Scientist: Which surface of bacterial ribosomal protein uL11 does this nanobody cover? Here are the sequences.

Target: MAKKIKTIIKITIPAGAATPAPPVGTALGPHGLPIMEFVSAFNARTADQRGSLIPAVITVYEDRTFSFITKKPPVAEMIKKAIGREKGSQKPGFEQEKYGSTS

Starting nanobody: EVQLVESGGGLVQPGGSLRLSCAASGRISESYDTAWYRQAPGKGRELVAGIRFLGKPYYADSVKGRFTISRDNAKNTLYLQMNSLRPEDTAVYYCAASEWFLSSPGTKAAELFDYWGQGTLVTVSS

The two are predicted to dock like this:
Amino acid sequence: MAKKIKTIIKITIPAGAATPAPPVGTALGPHGLPIMEFVSAFNARTADQRGSLIPAVITVYEDRTFSFITKKPPVAEMIKKAIGREKGSQKPGFEQEKYGSTS
Amino acid sequence: EVQLVESGGGLVQPGGSLRLSCAASGRISESYDTAWYRQAPGKGRELVAGIRFLGKPYYADSVKGRFTISRDNAKNTLYLQMNSLRPEDTAVYYCAASEWFLSSPGTKAAELFDYWGQGTLVTVSS
């Protein structure tokens, strides 16, 4: 028989920085899931994306198992980055420093 | 998109050996969960062996000690070494992969895998 879905959890976590603390622990704990298994896998999957907030979709099954997939950073986060560049059109510091404008 | 192509099936006598290969196009990188399933005539698909992302290999009890799953990430290929074959091992063998991380235990229903090959027939007969 096919697995029965108990619930779907959507949670956003900093890349590479998941821990068993809230919000991960409070989302997964009530379902009796192996929280550290999620933490380890999420951090490994997102290790090359540090600095971004990563949405995860977690499917919880009635047999106390789960699956998850990670998605691209939310659009709101990308907008915040763009606004920072807009506001910084007259304070060029962080982009100029990055490309060697400072000697 | 991932495409999976199995090879290495054939007719073999009881006690013999075969090695199945599953070549992938696209990225079934080390981050994907991969497995071999089989389907005997008149039966549903059943798990044979799998490798989870970051995990060690796991096996169905019926093949443990006789079959070995492995993956060569550089060649983007999954293997199944089948030794001490029995008539009960006769089936179409399928390679499967999932983009989703699948929690322990890895003996989940086949519907959790996103990608499937076309299958390769293994017949064990005297």

Colleague: It covers one side of a helix, the neighbouring strands and the target's N-terminus. The binder's CDR1 and CDR2 loops meet the helix, while CDR3 pairs its backbone with the target strand carrying F66 and F68. Numbering runs sequentially along each chain, without an antibody scheme. All structures and outcomes here are computed, not measured, so real binding may differ.

Scientist: What does R52A do in CDR2?

Colleague: Computed binding goes down, so the starting design stays. The arginine forms a salt bridge with target E37, which alanine cannot do. That may be the cost, though the mutant cannot be placed reliably on the target.

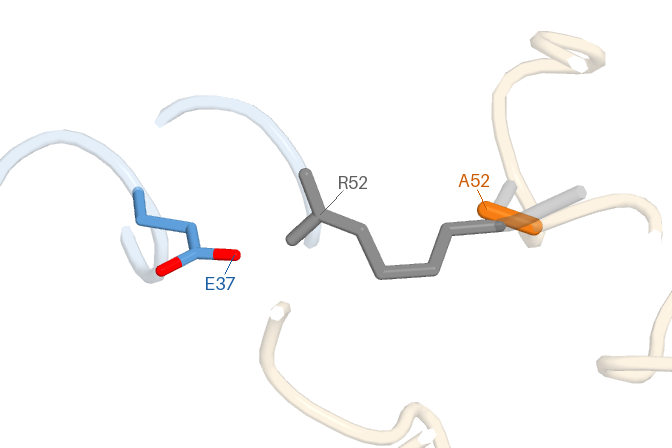
R52A beside target E37, with the old side chain gray, the new one orange and the target blue. The close-ups each come from a single predicted structure, whose polar contacts are dashed; the text goes by what most predictions agree on, which may be fewer bonds.

Scientist: And L54Y/E99L/K108A?

Colleague: It is superior by the score and becomes the best design so far. In CDR2, Y54 only grazes target A44, where leucine packed. In CDR3, L99 keeps the backbone hydrogen bond to target R45 and offers target I69 a nonpolar partner. A108 brushes target M1 and K3, whereas lysine had no stable contact and may have been repelled. Binder S104 loses its bond to target E37. No single edit can take the credit from this comparison.

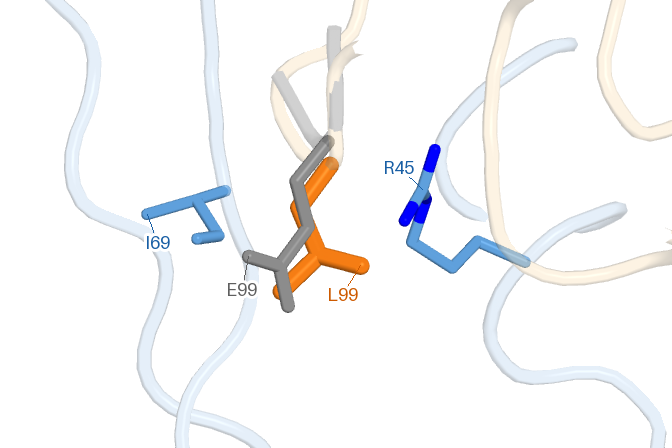
E99L with target R45 and I69.

Scientist: Building on that, how does D33W/W100Q/S103Q fare?

Colleague: Computed binding falls sharply. In CDR3, W100 lies across target V57, S67, F68 and I69; glutamine bonds to S67 but gives up V57 and F68. Binder L99 loses its contacts, and position 33 in CDR1 its faint touch on target R45. Q103 adds contacts, including a hydrogen bond to target E37, apparently without compensating.

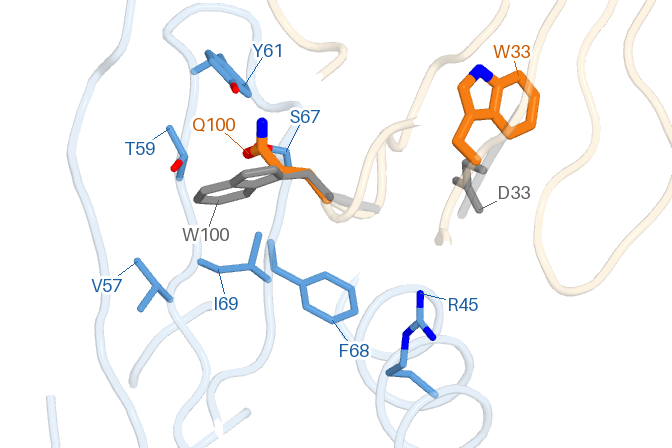
W100Q and D33W with target R45, V57, S67, F68 and I69.

Scientist: What about F53M/L99N/S103F?

Colleague: It is predicted to be strongly deleterious, with no dependable placement. It removes the CDR2 ring resting on target A44 and R45, puts a polar group by target I69, and enlarges the serine bonded to target F66. Any of these could contribute.

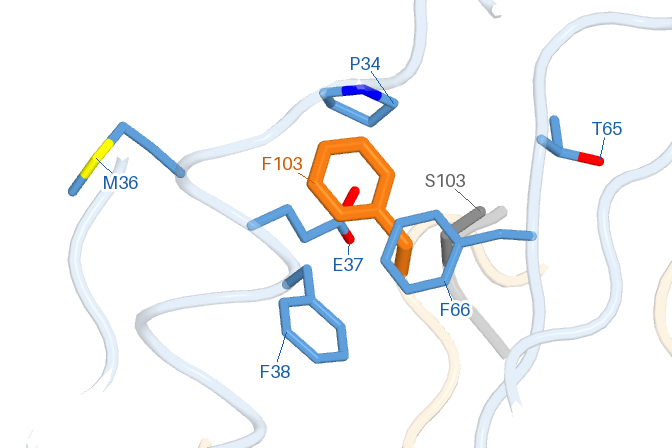
S103F laid onto the earlier design's pose, near target P34, E37, T65 and F66.

Scientist: And F53G/W100R/S104G?

Colleague: Far inferior by the score, and its position on the target is uncertain. The aromatic rings covering the target's helix and strands vanish together, probably a greater loss than binder S104's light contact with target K3 and T65.

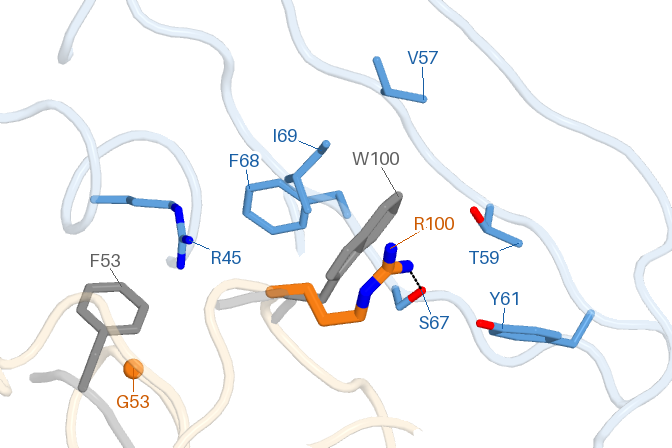
W100R and F53G with target R45, V57, S67, F68 and I69.

Scientist: What happens with S31E/L99F/S103L?

Colleague: Computed binding drops steeply, and no clear arrangement emerges. Binder S31, in CDR1, and L99 both make backbone hydrogen bonds to target R45, while binder S103 pairs with target F66. Larger side chains might disturb these close approaches.

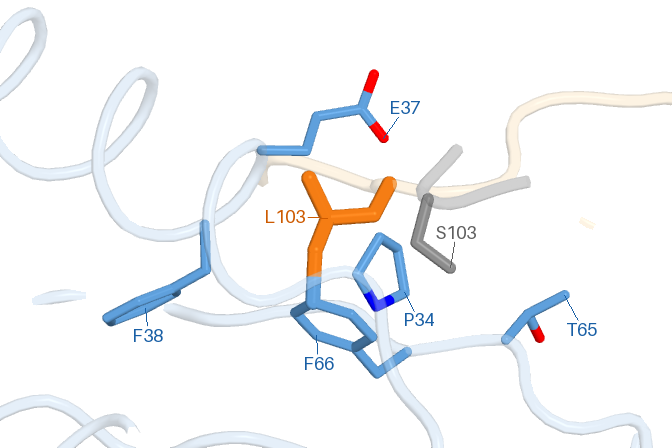
S103L with target P34, E37, F38, T65 and F66.

Scientist: How about L102S in CDR3?

Colleague: It is predicted to be beneficial and is carried forward. Both residues only skim target F66 and S67, but other contacts shift. Binder S104 gains a hydrogen bond to target K3, binder L112 moves from target Y61 to S67, and binder W100 leaves target V57. The gain may come from the loop settling differently.

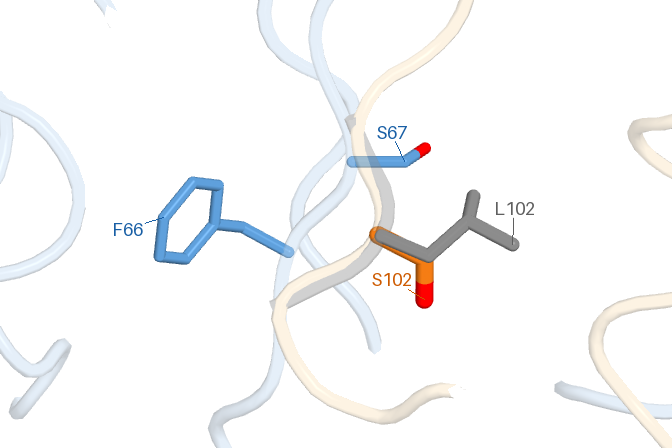
L102S beside target F66 and S67.

Scientist: From there, S31E/S103M/A108W?

Colleague: It is much inferior by the score. Small binder residues near target R45, F66 and K3 all grow. Crowding is plausible, but the modelled complex is too uncertain to show it.

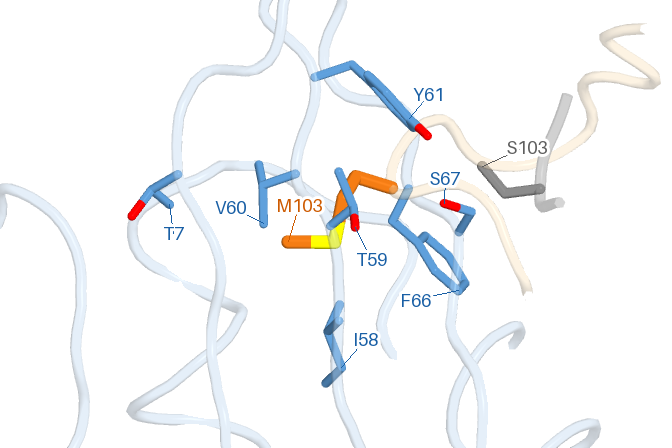
S103M laid onto the earlier design's pose, with target residues including T59, Y61, F66 and S67.

Scientist: What does E30R/F101Y/S102T do?

Colleague: Computed binding goes up, making this the best design so far. In CDR1, E30 had no lasting contact, whereas arginine forms a salt bridge with target D48. In CDR3, Y101 preserves phenylalanine's packing against target E37, A41, F66 and F68 and its backbone pairing with F68, while adding a hydrogen bond to E37. T102 remains peripheral. The new polar contacts may outweigh the bonds lost from binder S31 to target R45 and binder E111 to target A2, but the edits' effects cannot be separated.

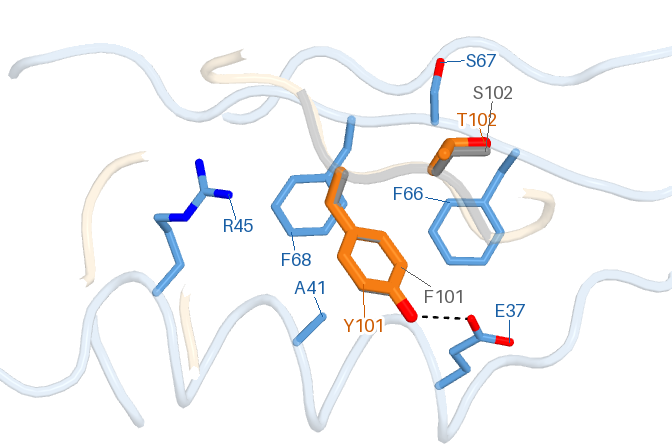
F101Y and S102T with target E37, A41, F66, S67 and F68.

Scientist: With those kept, what about W100S/S103Y/A108H?

Colleague: The prediction is strongly deleterious, without a trustworthy structure. Serine cannot supply tryptophan's broad cover of target S67, F68 and I69, and the other edits add bulk near target F66 and M1. Which matters most is unclear.

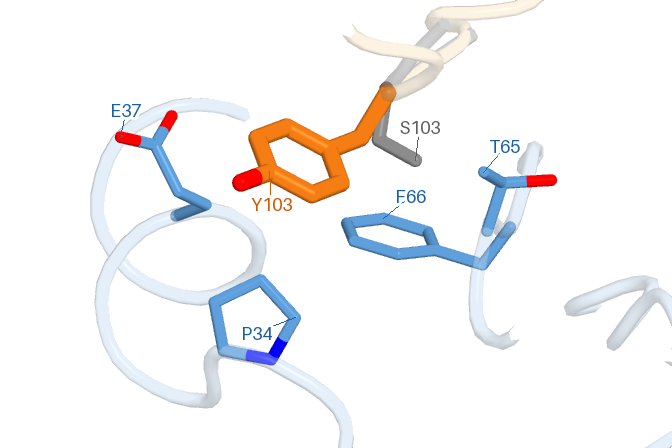
S103Y with target P34, E37, T65 and F66.

Scientist: And S103W alone?

Colleague: Computed binding goes far down. Tryptophan keeps the backbone pairing with target F66 and reaches P34 and E37, but loses serine's side-chain hydrogen bond to the F66 backbone. The binder also loses R30's salt bridge, Y101's packing against target E37 and S104's bond to target K3, despite gains elsewhere. This suggests that a small hydroxyl-bearing residue lets the whole interface sit closely.

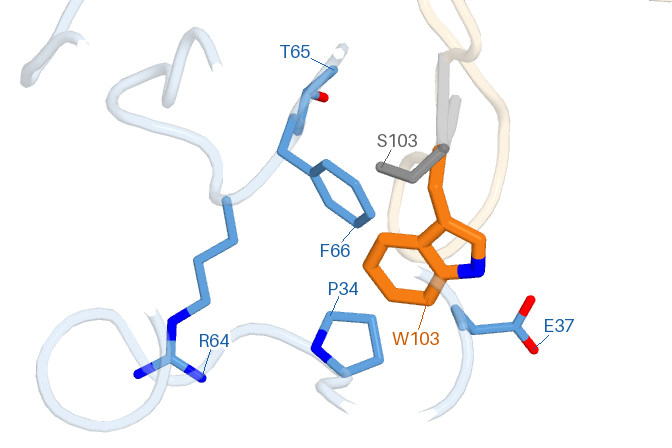
S103W with target P34, E37, R64, T65 and F66.

Scientist: What does F53Y do?

Colleague: It is far inferior by the score. The ring still rests on target A44 and R45, and gains a hydrogen bond to the backbone of target A41. These contacts don't explain the drop, though removing water from the hydroxyl might cost more than the bond repays.

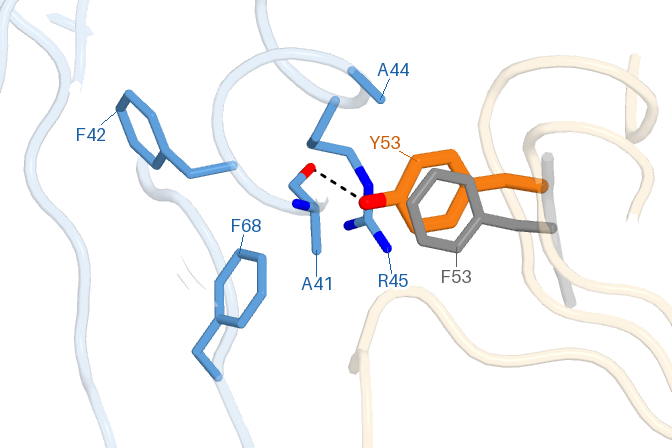
F53Y with target A41, F42, A44, R45 and F68.

Scientist: And Y54L, restoring the starting residue?

Colleague: That is predicted to be highly deleterious. Tyrosine hardly meets target A44, while leucine packs against target A41, and binder S31 and T102 gain hydrogen bonds. Tyrosine is favored in this background for reasons the contacts don't reveal.

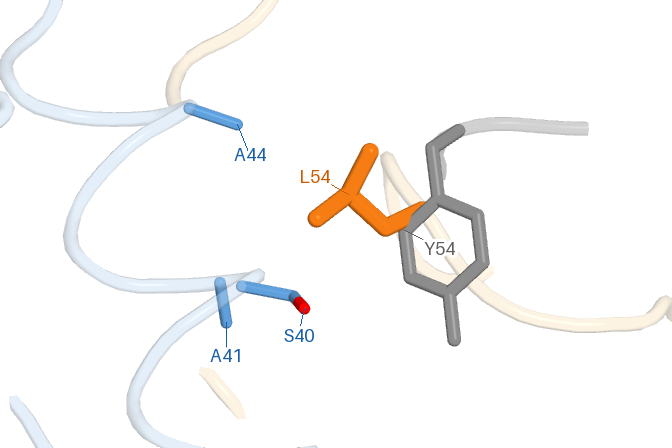
Y54L with target S40, A41 and A44.

Scientist: How does L112M in CDR3 compare?

Colleague: Computed binding goes down. Either side chain only brushes target Y61 and S67, so the effect may be indirect: binder S104 loses its hold on target K3 and T65, although binder T102 gains a bond to target S67.

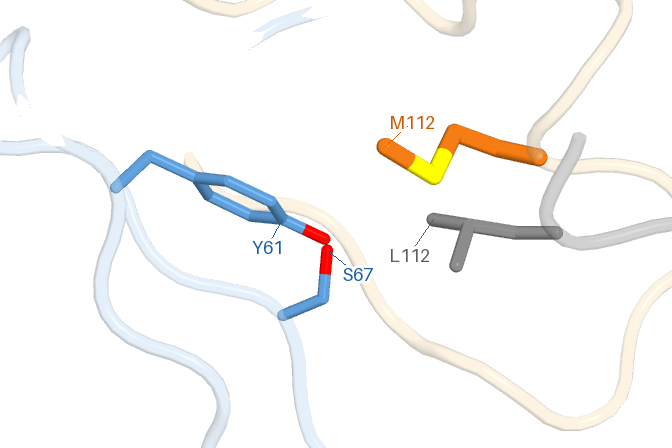
L112M beside target Y61 and S67.

Scientist: What about R52I/Y54P/S103R?

Colleague: By the score it is greatly inferior, and it finds no convincing placement. Binder R52 and Y54 touch the helix only lightly at this stage, but proline could distort CDR2, and arginine is unlikely to reproduce serine's short bond to target F66.

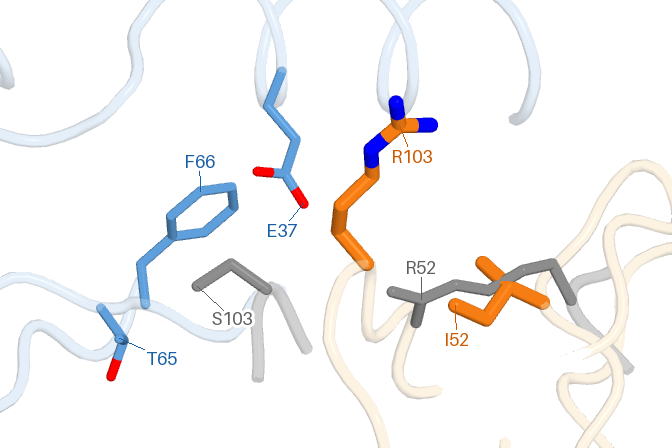
S103R and R52I laid onto the earlier design's pose, with target E37, T65 and F66.

Scientist: And W100F/S103F/E111V?

Colleague: Predicted binding falls a long way, leaving the new contacts unresolved. The ring over the target strand shrinks, the hydroxyl bonded to target F66 disappears, and the glutamate against target A2 is replaced. This cannot tell us whether phenylalanine alone would serve at binder position 100.

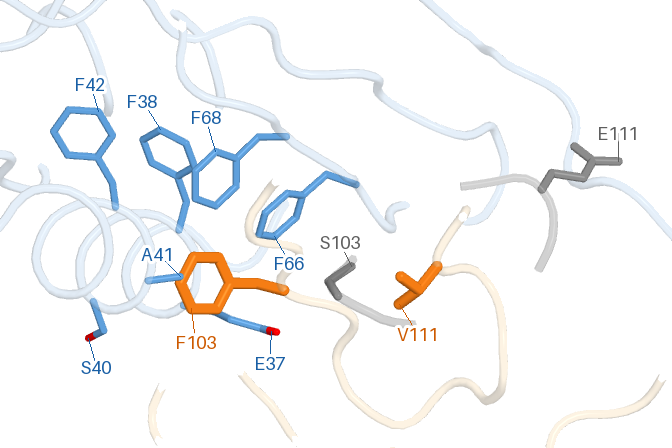
S103F and E111V laid onto the earlier design's pose, with target residues including E37, A41, F66 and F68.

Scientist: What comes of S31Y/F53D/W100V?

Colleague: It is predicted to be severely deleterious. Target R45 gains a salt bridge from D53 and a backbone hydrogen bond from Y31, among other contacts. However, F53's packing is gone, V100 reaches only target I69, and the binder loses R30's salt bridge and L99's contacts. The new polar bonds seem a poor exchange for aromatic coverage.

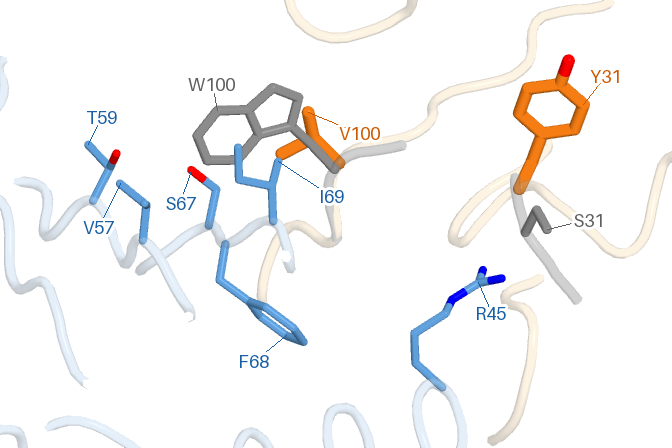
W100V and S31Y with target R45, S67, F68 and I69.

Scientist: And S104G by itself?

Colleague: It is inferior by the score. Serine hydrogen-bonds to target K3 and lies against T65; glycine trades both for a backbone bond to target E37, while binder T102 gains one to target S67. The lost side chain or added flexibility could be responsible.

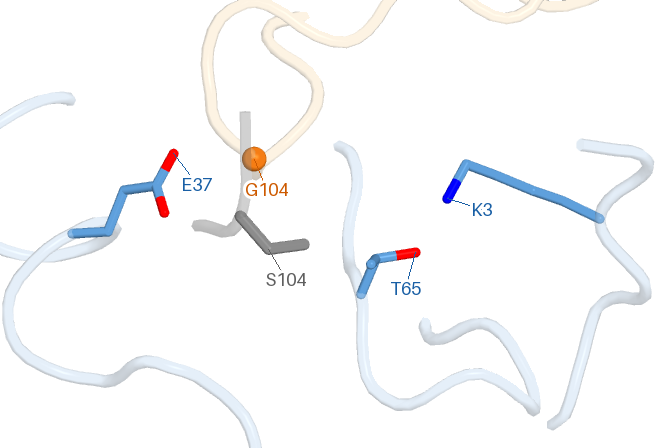
S104G with target K3, E37 and T65.

Scientist: Which design is best overall?

Colleague: The one carrying E30R/L54Y/E99L/F101Y/L102T/K108A. It is far superior to the start by the score, and its interface is predicted with confidence.

Its sequence: EVQLVESGGGLVQPGGSLRLSCAASGRISRSYDTAWYRQAPGKGRELVAGIRFYGKPYYADSVKGRFTISRDNAKNTLYLQMNSLRPEDTAVYYCAASLWYTSSPGTAAAELFDYWGQGTLVTVSS

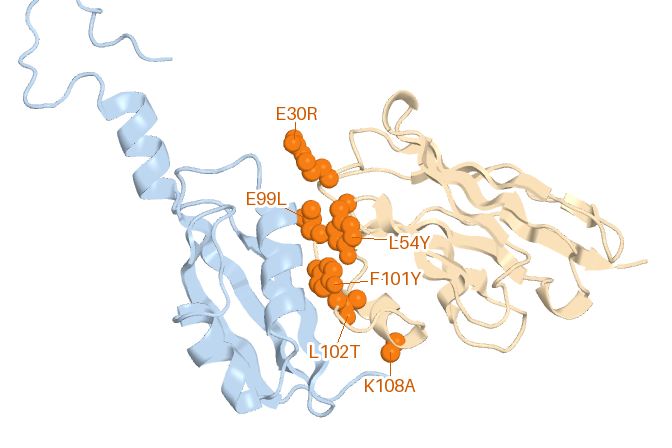
The final complex, with the target pale blue, the binder pale orange and side chains that differ from the start as orange spheres.

Scientist: So what does this target want from a binder?

Colleague: The predictions favor a CDR3 that pairs its backbone with target F68 and F66 through Y101 and S103, with nonpolar L99 and broad W100 covering target I69. On the helix, they favor a plain aromatic ring, F53, against target A44 and R45, with tyrosine preferred to leucine at binder position 54. Around this core they favor polar partners: R30 for target D48, S104 for target K3 and, at least initially, R52 for target E37. The evidence for binder positions 30, 99, 100 and 101 comes only from combined edits.

They disfavor enlarging S103, shrinking W100 or replacing F53, even with tyrosine. An extra hydrogen bond or salt bridge is no guarantee of better computed binding, especially when existing packing is lost along the way.